Target, an EfeO-type cupredoxin-like domain-containing protein from the Terrabacteria group: MKYTVLLALAGILTIPPAFAQPAAGPILVEMVEFAFHPAAIRLRVGQSVTLRFVNRGQIAHQFVADVLRTIPAVVNDSKMRIELPGLDSLRLQPGESATIQFVLRQRGRFRFACTIEGHREAGMEGVLEVY

Starting nanobody (VHH): QVQLQESGGGLVQPGGSLRLSCAASGFTFRKSAMNWVRQAPEKGLEWVSAILPKSDLTYYKDSVKGRFTVSRDNAKNTLYLQMNSLKPEDAAQYYCAKKRGPHSPPEYYRGQGTQVTVSS

Predicted complex (target, then binder):
């Protein structure tokens, strides 16, 4: 059986979620050659955050933020929900999407990037601004 | 300021070849990632290829891999796209593109473009 994901209609037809929704609505982060959009993400300290990554590009991209390597995260890619003690990386092929949910308990500016060879140097980086 | 001028387009038959050139000025070319993008009629802008400041790091969209080769000459501030085995689907206005600033949304400087037409 083949299926096509229809992005625009899921919310209109009130399709029931298979699982509990994250506490806050997702912040969309698009990945293209060679950028995150947006590249600056404002977050509140202590607040649960959900980021939804979508690879709108033509090649693989990944998200790496060192601050997330040591804090719990929940990753969901429509097929499974994974609870991790830290997120090492999130790699997406063209057209793939996933969410990550986490809490940052320290204020600051924390860099993230695509660490596939050459992508950061081409400008594929950003910052989490936690206030 | 950033100036990009594309040339080398033309009319070819399917299976033919073209070599596009892009003259660049107004920025440090050798330190910049450079892109080829294209736009076909009634379609949005499509990324095709990139070459990073280290000239051995090149990237291609899947449909052009093995047929297109991006290269650069830093001494001449010139970007090239060798296009072989051209298909009708490759017909488009081709642009040399440089990423504009580090801020969102991602935007590109580009030239006026050069037309590639593929027809029998």
């Amino acid at each position: 059986m083949k299926y096509t994901v229809l992005l625009a209609l899921a919310g209109i037809l009130t399709i029931p979620p298979a699982f509990a929704q994250p506490a806050a609505g997702p912040i969309l982060v698009e990945m293209v050659e060679f950028a995150f959009h947006p590249a600056a993400i404002r977050l509140r300290v202590g607040q649960s955050v959900t980021l939804r990554f979508v690879n709108r590009g033509q090649i693989a991209h990944q998200f790496v933020a060192d601050v997330l390597r040591t804090i719990p995260a929940v990753v969901n890619d429509s097929k499974m929900r994974i609870e991790l003690p830290g997120l090492d990386s999130l790699r997406l092929q063209p057209g793939e999407s996933a969410t990550i949910q986490f809490v940052l308990r320290q204020r600051g500016r924390f860099r993230f990037a695509c660490t596939i060879e050459g992508h950061r140097e081409a400008g594929m980086e950003g910052v989490l601004e936690v206030y | 300021q950033v100036q990009l001028q594309e040339s080398g387009g033309g009319l070819v038959q399917p299976g033919g070849s073209l070599r596009l050139s892009c003259a660049a000025s107004g920025f440090t070319f050798r330190k910049s990632a450079m892109n080829w993008v294209r736009q076909a009629p009634e379609k949005g802008l499509e990324w095709v290829s990139a070459i990073l400041p280290k000239s051995d790091l090149t990237y291609y969209k899947d449909s052009v891999k093995g047929r297109f080769t991006v290269s650069r000459d830093n001494a001449k501030n010139t970007l090239y796209l060798q296009m072989n085995s051209l298909k009708p689907e490759d017909a488009a206005q081709y642009y040399c593109a440089k990423k504009r600033g580090p801020h969102s949304p991602p935007e590109y400087y580009r030239g006026q473009g050069t037309q590639v037409t593929v027809s029998s």

The target site comprised strand residues E30, V32, E33, A35, H37 and E125, loop residues F34, Q58, I59, I116–G118, G123 and M124, and helical residues H119, E121 and A122. Numbering is sequential along each chain, and residues not marked as the target's belong to the binder. All structures and binding effects were predicted computationally, and none was measured.

## Variant 1: L57Y/P106D

L57Y in CDR2 and P106D in CDR3 were made in the starting sequence, which could not be placed reliably on the target. Predicted binding was weaker. Placement stayed uncertain, so no contacts explained the result.

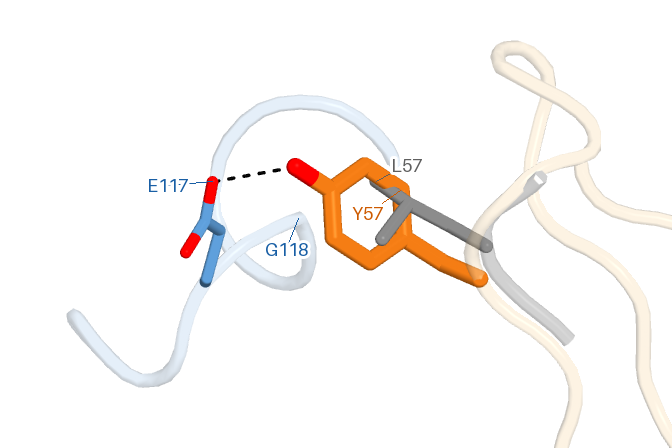
L57Y near target E117 and G118, with the old side chain gray, the new one orange and target residues blue. The close-ups each come from a single predicted structure, whose polar contacts are dashed; the text goes by what most predictions agree on, which may be fewer bonds.

## Variant 2: A50W/L52Y/K99D

Two aromatic side chains entered CDR2 and a CDR3 charge was reversed, all at positions without defined contacts. The calculation disfavored the variant, and again no reliable binding mode emerged.

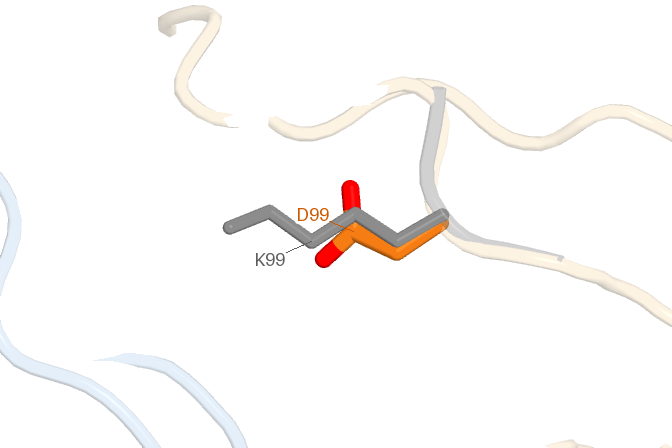
K99D, with the old binder overlaid on the new pose and no target residue near enough to draw.

## Variant 3: N35I

Polar N35 in CDR1, which had no assignable partner, became hydrophobic. Predicted affinity was essentially unchanged, the complex remained ill defined, and the starting sequence was kept.

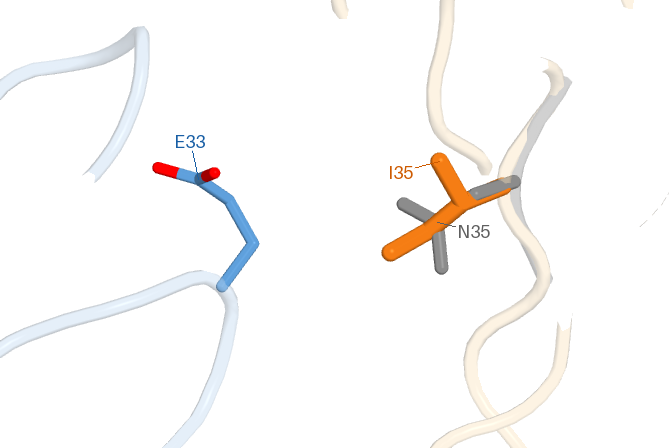
N35I near target E33, with the old binder overlaid on the new pose.

## Variant 4: L52M/P105R

L52 in CDR2 and P105 in CDR3, neither with established contacts, received long, flexible side chains. Predicted binding was far stronger, and the variant became the parent sequence. In the now well-defined complex, M52 lay against target F34, G118 and A122, and R105 against target H37. Methionine may have fitted this nonpolar patch better, or removing proline may have freed CDR3; the two effects were not separated.

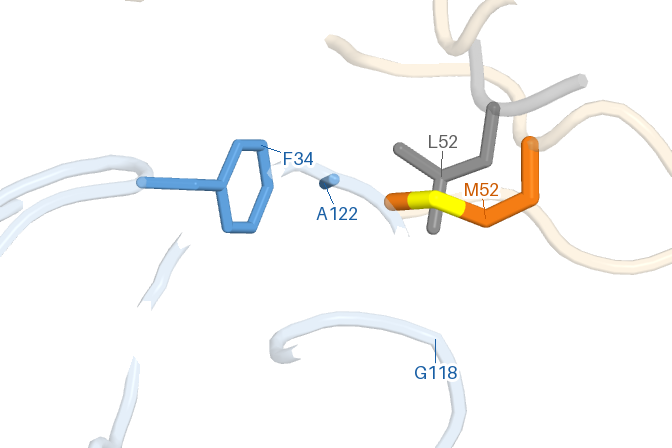
L52M with target F34, G118 and A122.

## Variant 5: Y59H/H103L/R105T

Y59 in CDR2 had touched target I59 and H119 and hydrogen-bonded to the target E117 backbone. H103 had contacted target A39 and A40, and R105 target H37. Replacing all three made predicted affinity fall sharply. The binder no longer docked reliably, possibly because histidine could not reproduce the reach of tyrosine, though the CDR3 replacements may have contributed.

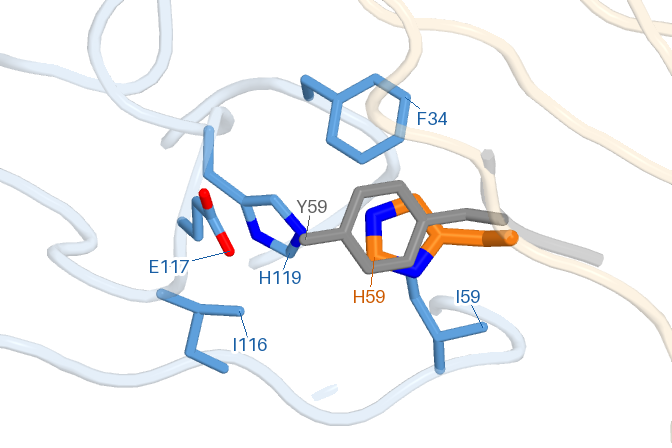
Y59H with target F34, I59, I116, E117 and H119.

## Variant 6: L57N/R105N

Asparagine replaced both L57, which rested on target E117, and R105, which rested on target H37. The variant scored far below the parent sequence. Its orientation was uncertain, and lost nonpolar packing at position 57 was one possible cause.

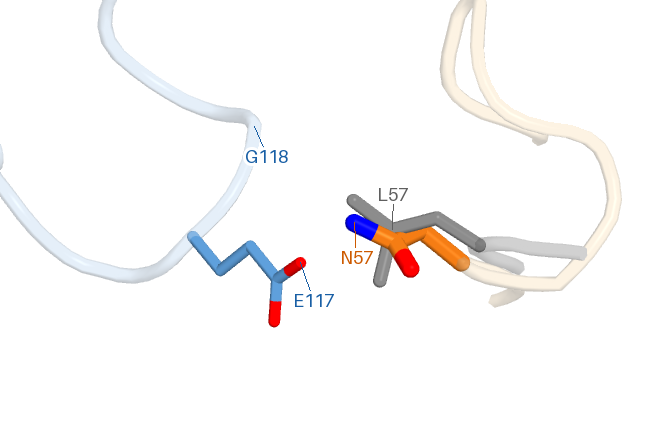
L57N beside target E117 and G118.

## Variant 7: K99N

K99 in CDR3, lying against target F34, became a shorter, neutral residue. This variant was predicted to bind far more tightly and became the parent sequence. N99 still met target F34, although framework W47 no longer did. Y59 gained contact with target I116, P102 with target E125, and E107 with target V32. Removing a long, charged chain from beside the aromatic ring probably let the surrounding loops settle closer.

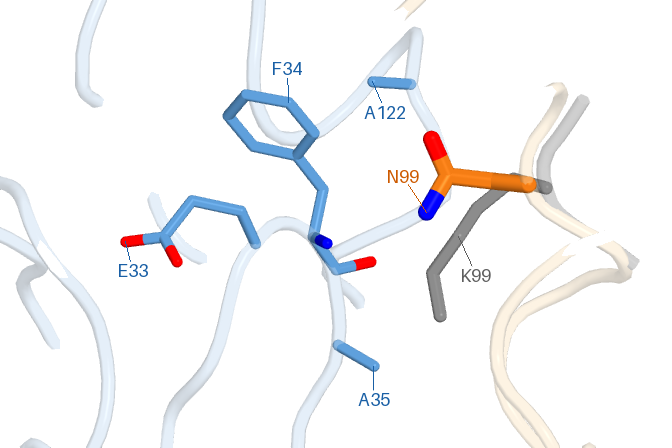
K99N with target E33, F34, A35 and A122.

## Variant 8: M52V/Y59N

Two CDR2 side chains were shortened: M52, which touched target F34 and G118, and Y59, which engaged target I59, I116, E117 and H119. The calculation strongly disfavored the pair. No dependable pose remained, suggesting that the smaller residues could not cover this surface.

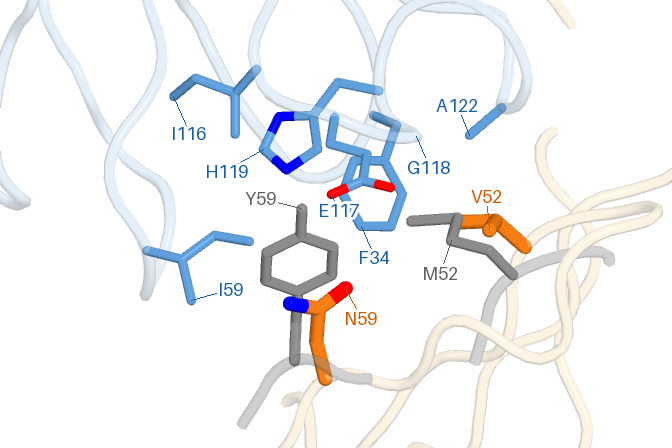
M52V/Y59N with target F34, I59, I116–H119 and A122.

## Variant 9: N99L/S104K/Y108F

Before these CDR3 replacements, N99 contacted target F34, S104 grazed target H37, and Y108 hydrogen-bonded to the target E33 backbone. Predicted binding became much weaker. The interface could no longer be modelled with confidence, perhaps because positions 99 and 108 had lost polar groups suited to the target backbone.

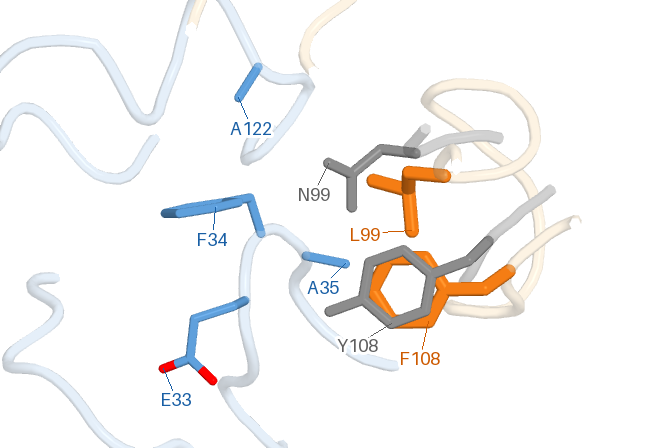
N99L/Y108F with target E33, F34, A35 and A122.

## Variant 10: M52L/L57Y

M52, on target F34 and G118, reverted to leucine, while L57, on target E117, became tyrosine. Predicted affinity fell steeply. L52 kept both partners, and new hydrogen bonds joined Y57 to target E117 and Y59 to target H119. However, A33 lost target A122, W47 lost target E33, and Y59 lost target I116. The added bonds apparently did not offset the shifted packing.

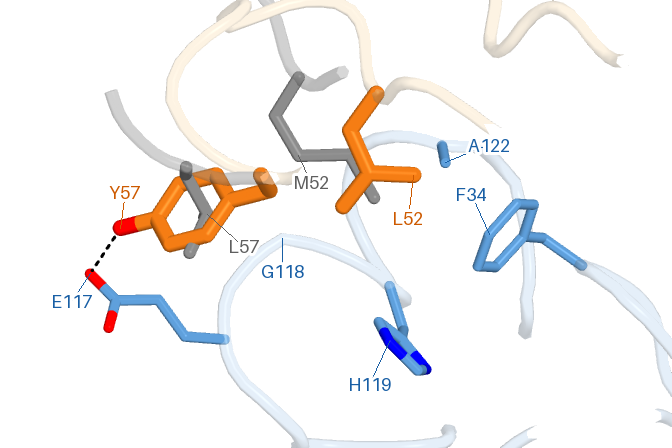
M52L/L57Y with target F34, E117–H119 and A122.

## Variant 11: D56S/N99Q/R105Y

D56 had no persistent partner, N99 touched target F34, and R105 now formed a salt bridge with target E30 while lying on target H37. The triple replacement scored far below the parent sequence. Q99 hydrogen-bonded to the backbone of target E33 and F34, and Y105 kept only target H37. The contacts gained with K99N disappeared, so the longer glutamine may have held the loops away.

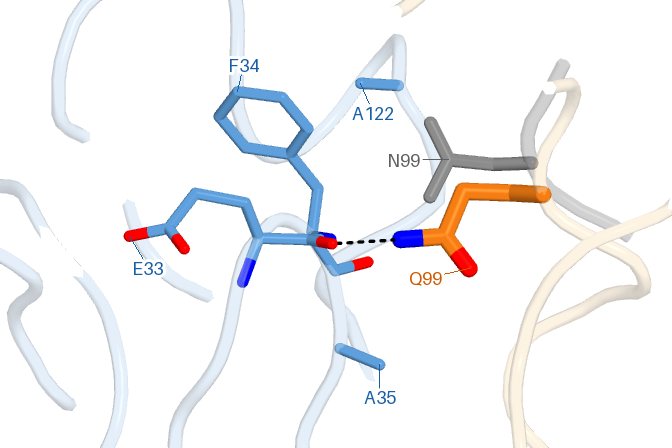
N99Q with target E33, F34, A35 and A122.

## Variant 12: Y59F/R105K/E107F

All three original residues made polar contacts: Y59 with the target E117 backbone, R105 with target E30, and E107 with target H37. The variant was predicted to bind much more weakly. F59 packed without a hydrogen bond, K105 found no stable partner, and F107 moved to target E33; Y108 also lost its backbone bond. Losing these hydrogen bonds together was a plausible cause.

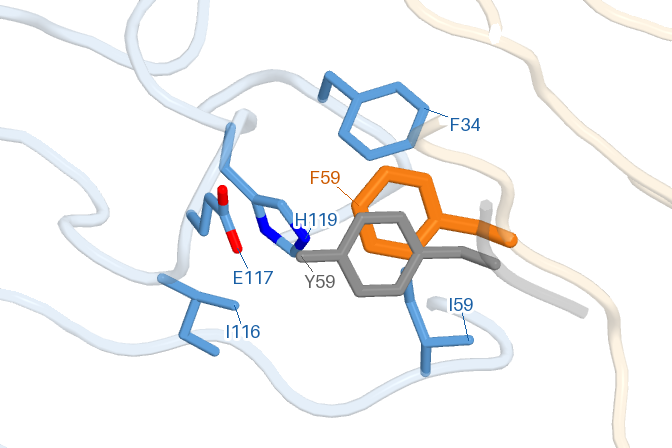
Y59F with target F34, I59, I116, E117 and H119.

## Variant 13: S55P/N99Q/R105Y

S55, which made no lasting contact, was replaced along with N99 (on target F34) and R105 (on target E30 and H37). Predicted binding was far weaker. Q99 bonded to the target F34 backbone, Y105 only brushed target H37, and packing on target I116 and V32 was lost. The resemblance to variant 11 implicated the shared N99Q/R105Y pair.

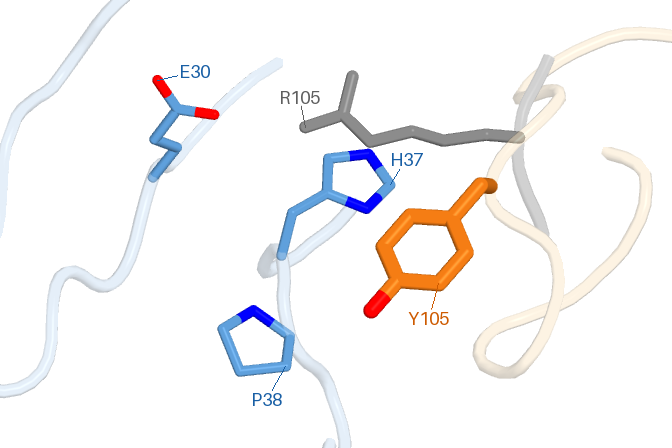
R105Y with target E30, H37 and P38.

## Variant 14: A33D

A33 in CDR1, which sat against target A122, became aspartate. This single replacement was strongly disfavored by the calculation. The pose became unreliable, probably because a carboxylate suited neither the close nonpolar contact nor the acidic site around it.

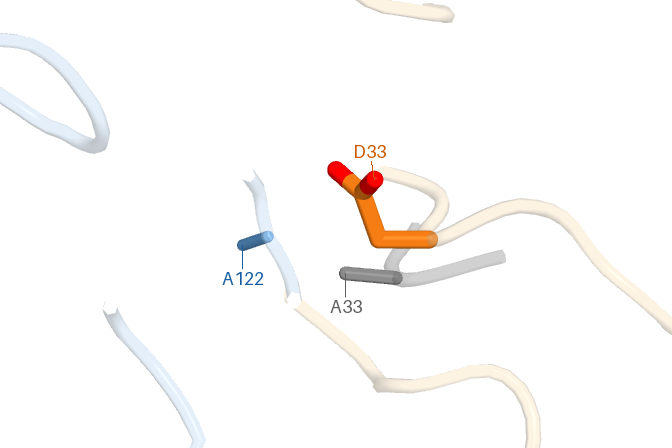
A33D beside target A122.

## Variant 15: L57I/P102K

L57, on target E117, became its isomer, and P102, on target E125, became lysine. The variant scored about level with the parent sequence and was not carried forward. I57 preserved its contact, whereas K102 only skimmed target A39, G123 and E125, forming no salt bridge despite the nearby acid.

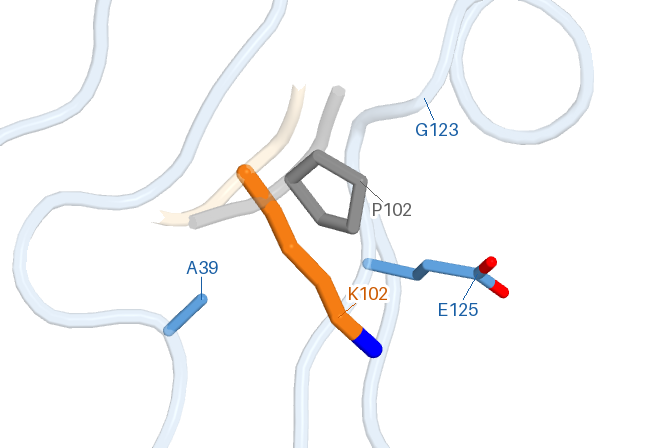
P102K with target A39, G123 and E125.

## Variant 16: P53I/L57V/G101R

P53 and G101, both without stable contacts, were enlarged, and L57, on target E117, was shortened. Predicted affinity rose, making this the parent sequence. I53 reached target E121, V57 retained target E117, and R101 met target G123. M52 added target H119, while H103 gained target A35 and a hydrogen bond to the target G123 backbone. These additions seemingly outweighed lost packing on target E125 and V32, although no single replacement could be credited.

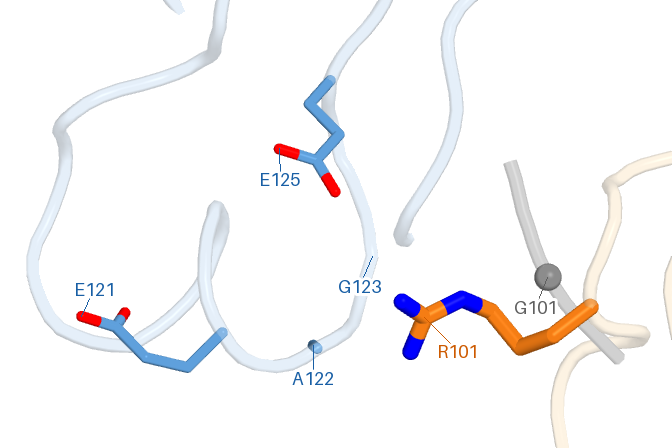
G101R with target E121, A122, G123 and E125.

## Variant 17: R105S

Serine replaced R105, which paired with target E30 and leaned on target H37. Predicted binding was about the same, and the parent sequence was retained. S105 made no consistent contact, implying that the salt bridge contributed little in this background.

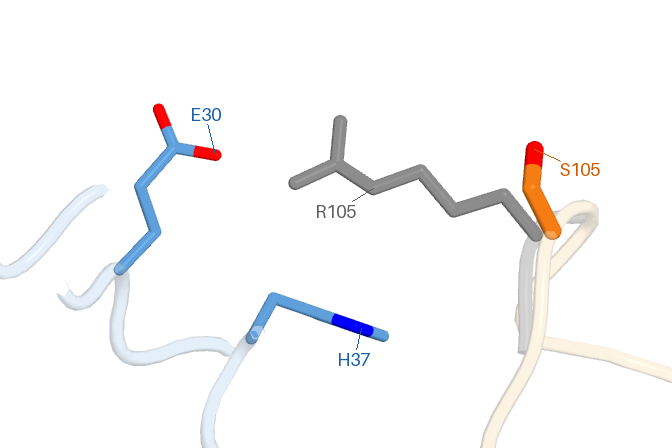
R105S with target E30 and H37.

## Final design and target preferences

Variant 16 was the best overall. It carried L52M/P53I/L57V/K99N/G101R/P105R and was predicted to bind far more tightly than the start, through a confidently modelled interface.

Final sequence: QVQLQESGGGLVQPGGSLRLSCAASGFTFRKSAMNWVRQAPEKGLEWVSAIMIKSDVTYYKDSVKGRFTVSRDNAKNTLYLQMNSLKPEDAAQYYCAKNRRPHSRPEYYRGQGTQVTVSS

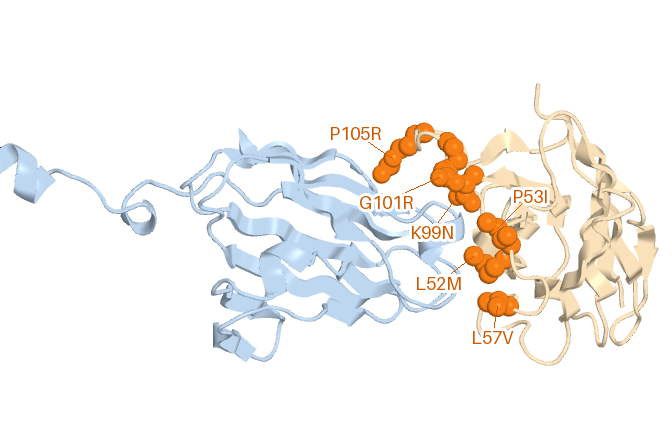
The final complex, with the target pale blue, the binder pale orange and side chains differing from the start as orange spheres.

The predictions favored nonpolar cover of target F34 and its surroundings by W47, A50 and a flexible M52, with a small A33 against target A122. They favored tyrosine at 59, which combined ring packing with a bond to the target E117 backbone, and an aliphatic residue at 57. In CDR3, the clearest preference was for a short, neutral asparagine at 99. In the final model, N99 and Y108 bonded to the target E33 backbone, H103 to the backbone of target F34 and G123, and E107 to target H37. I53 and R101 extended the contact edge, while position 105 accepted either arginine or serine.

The calculations disfavored aspartate at 33 and lysine at 99. They also disfavored combinations that replaced M52 or Y59, put tyrosine or asparagine at 57, enlarged N99, or removed the polar groups at 107 or 108. Despite its many glutamates, the site appeared to reward close packing and backbone hydrogen bonds more than charge pairing.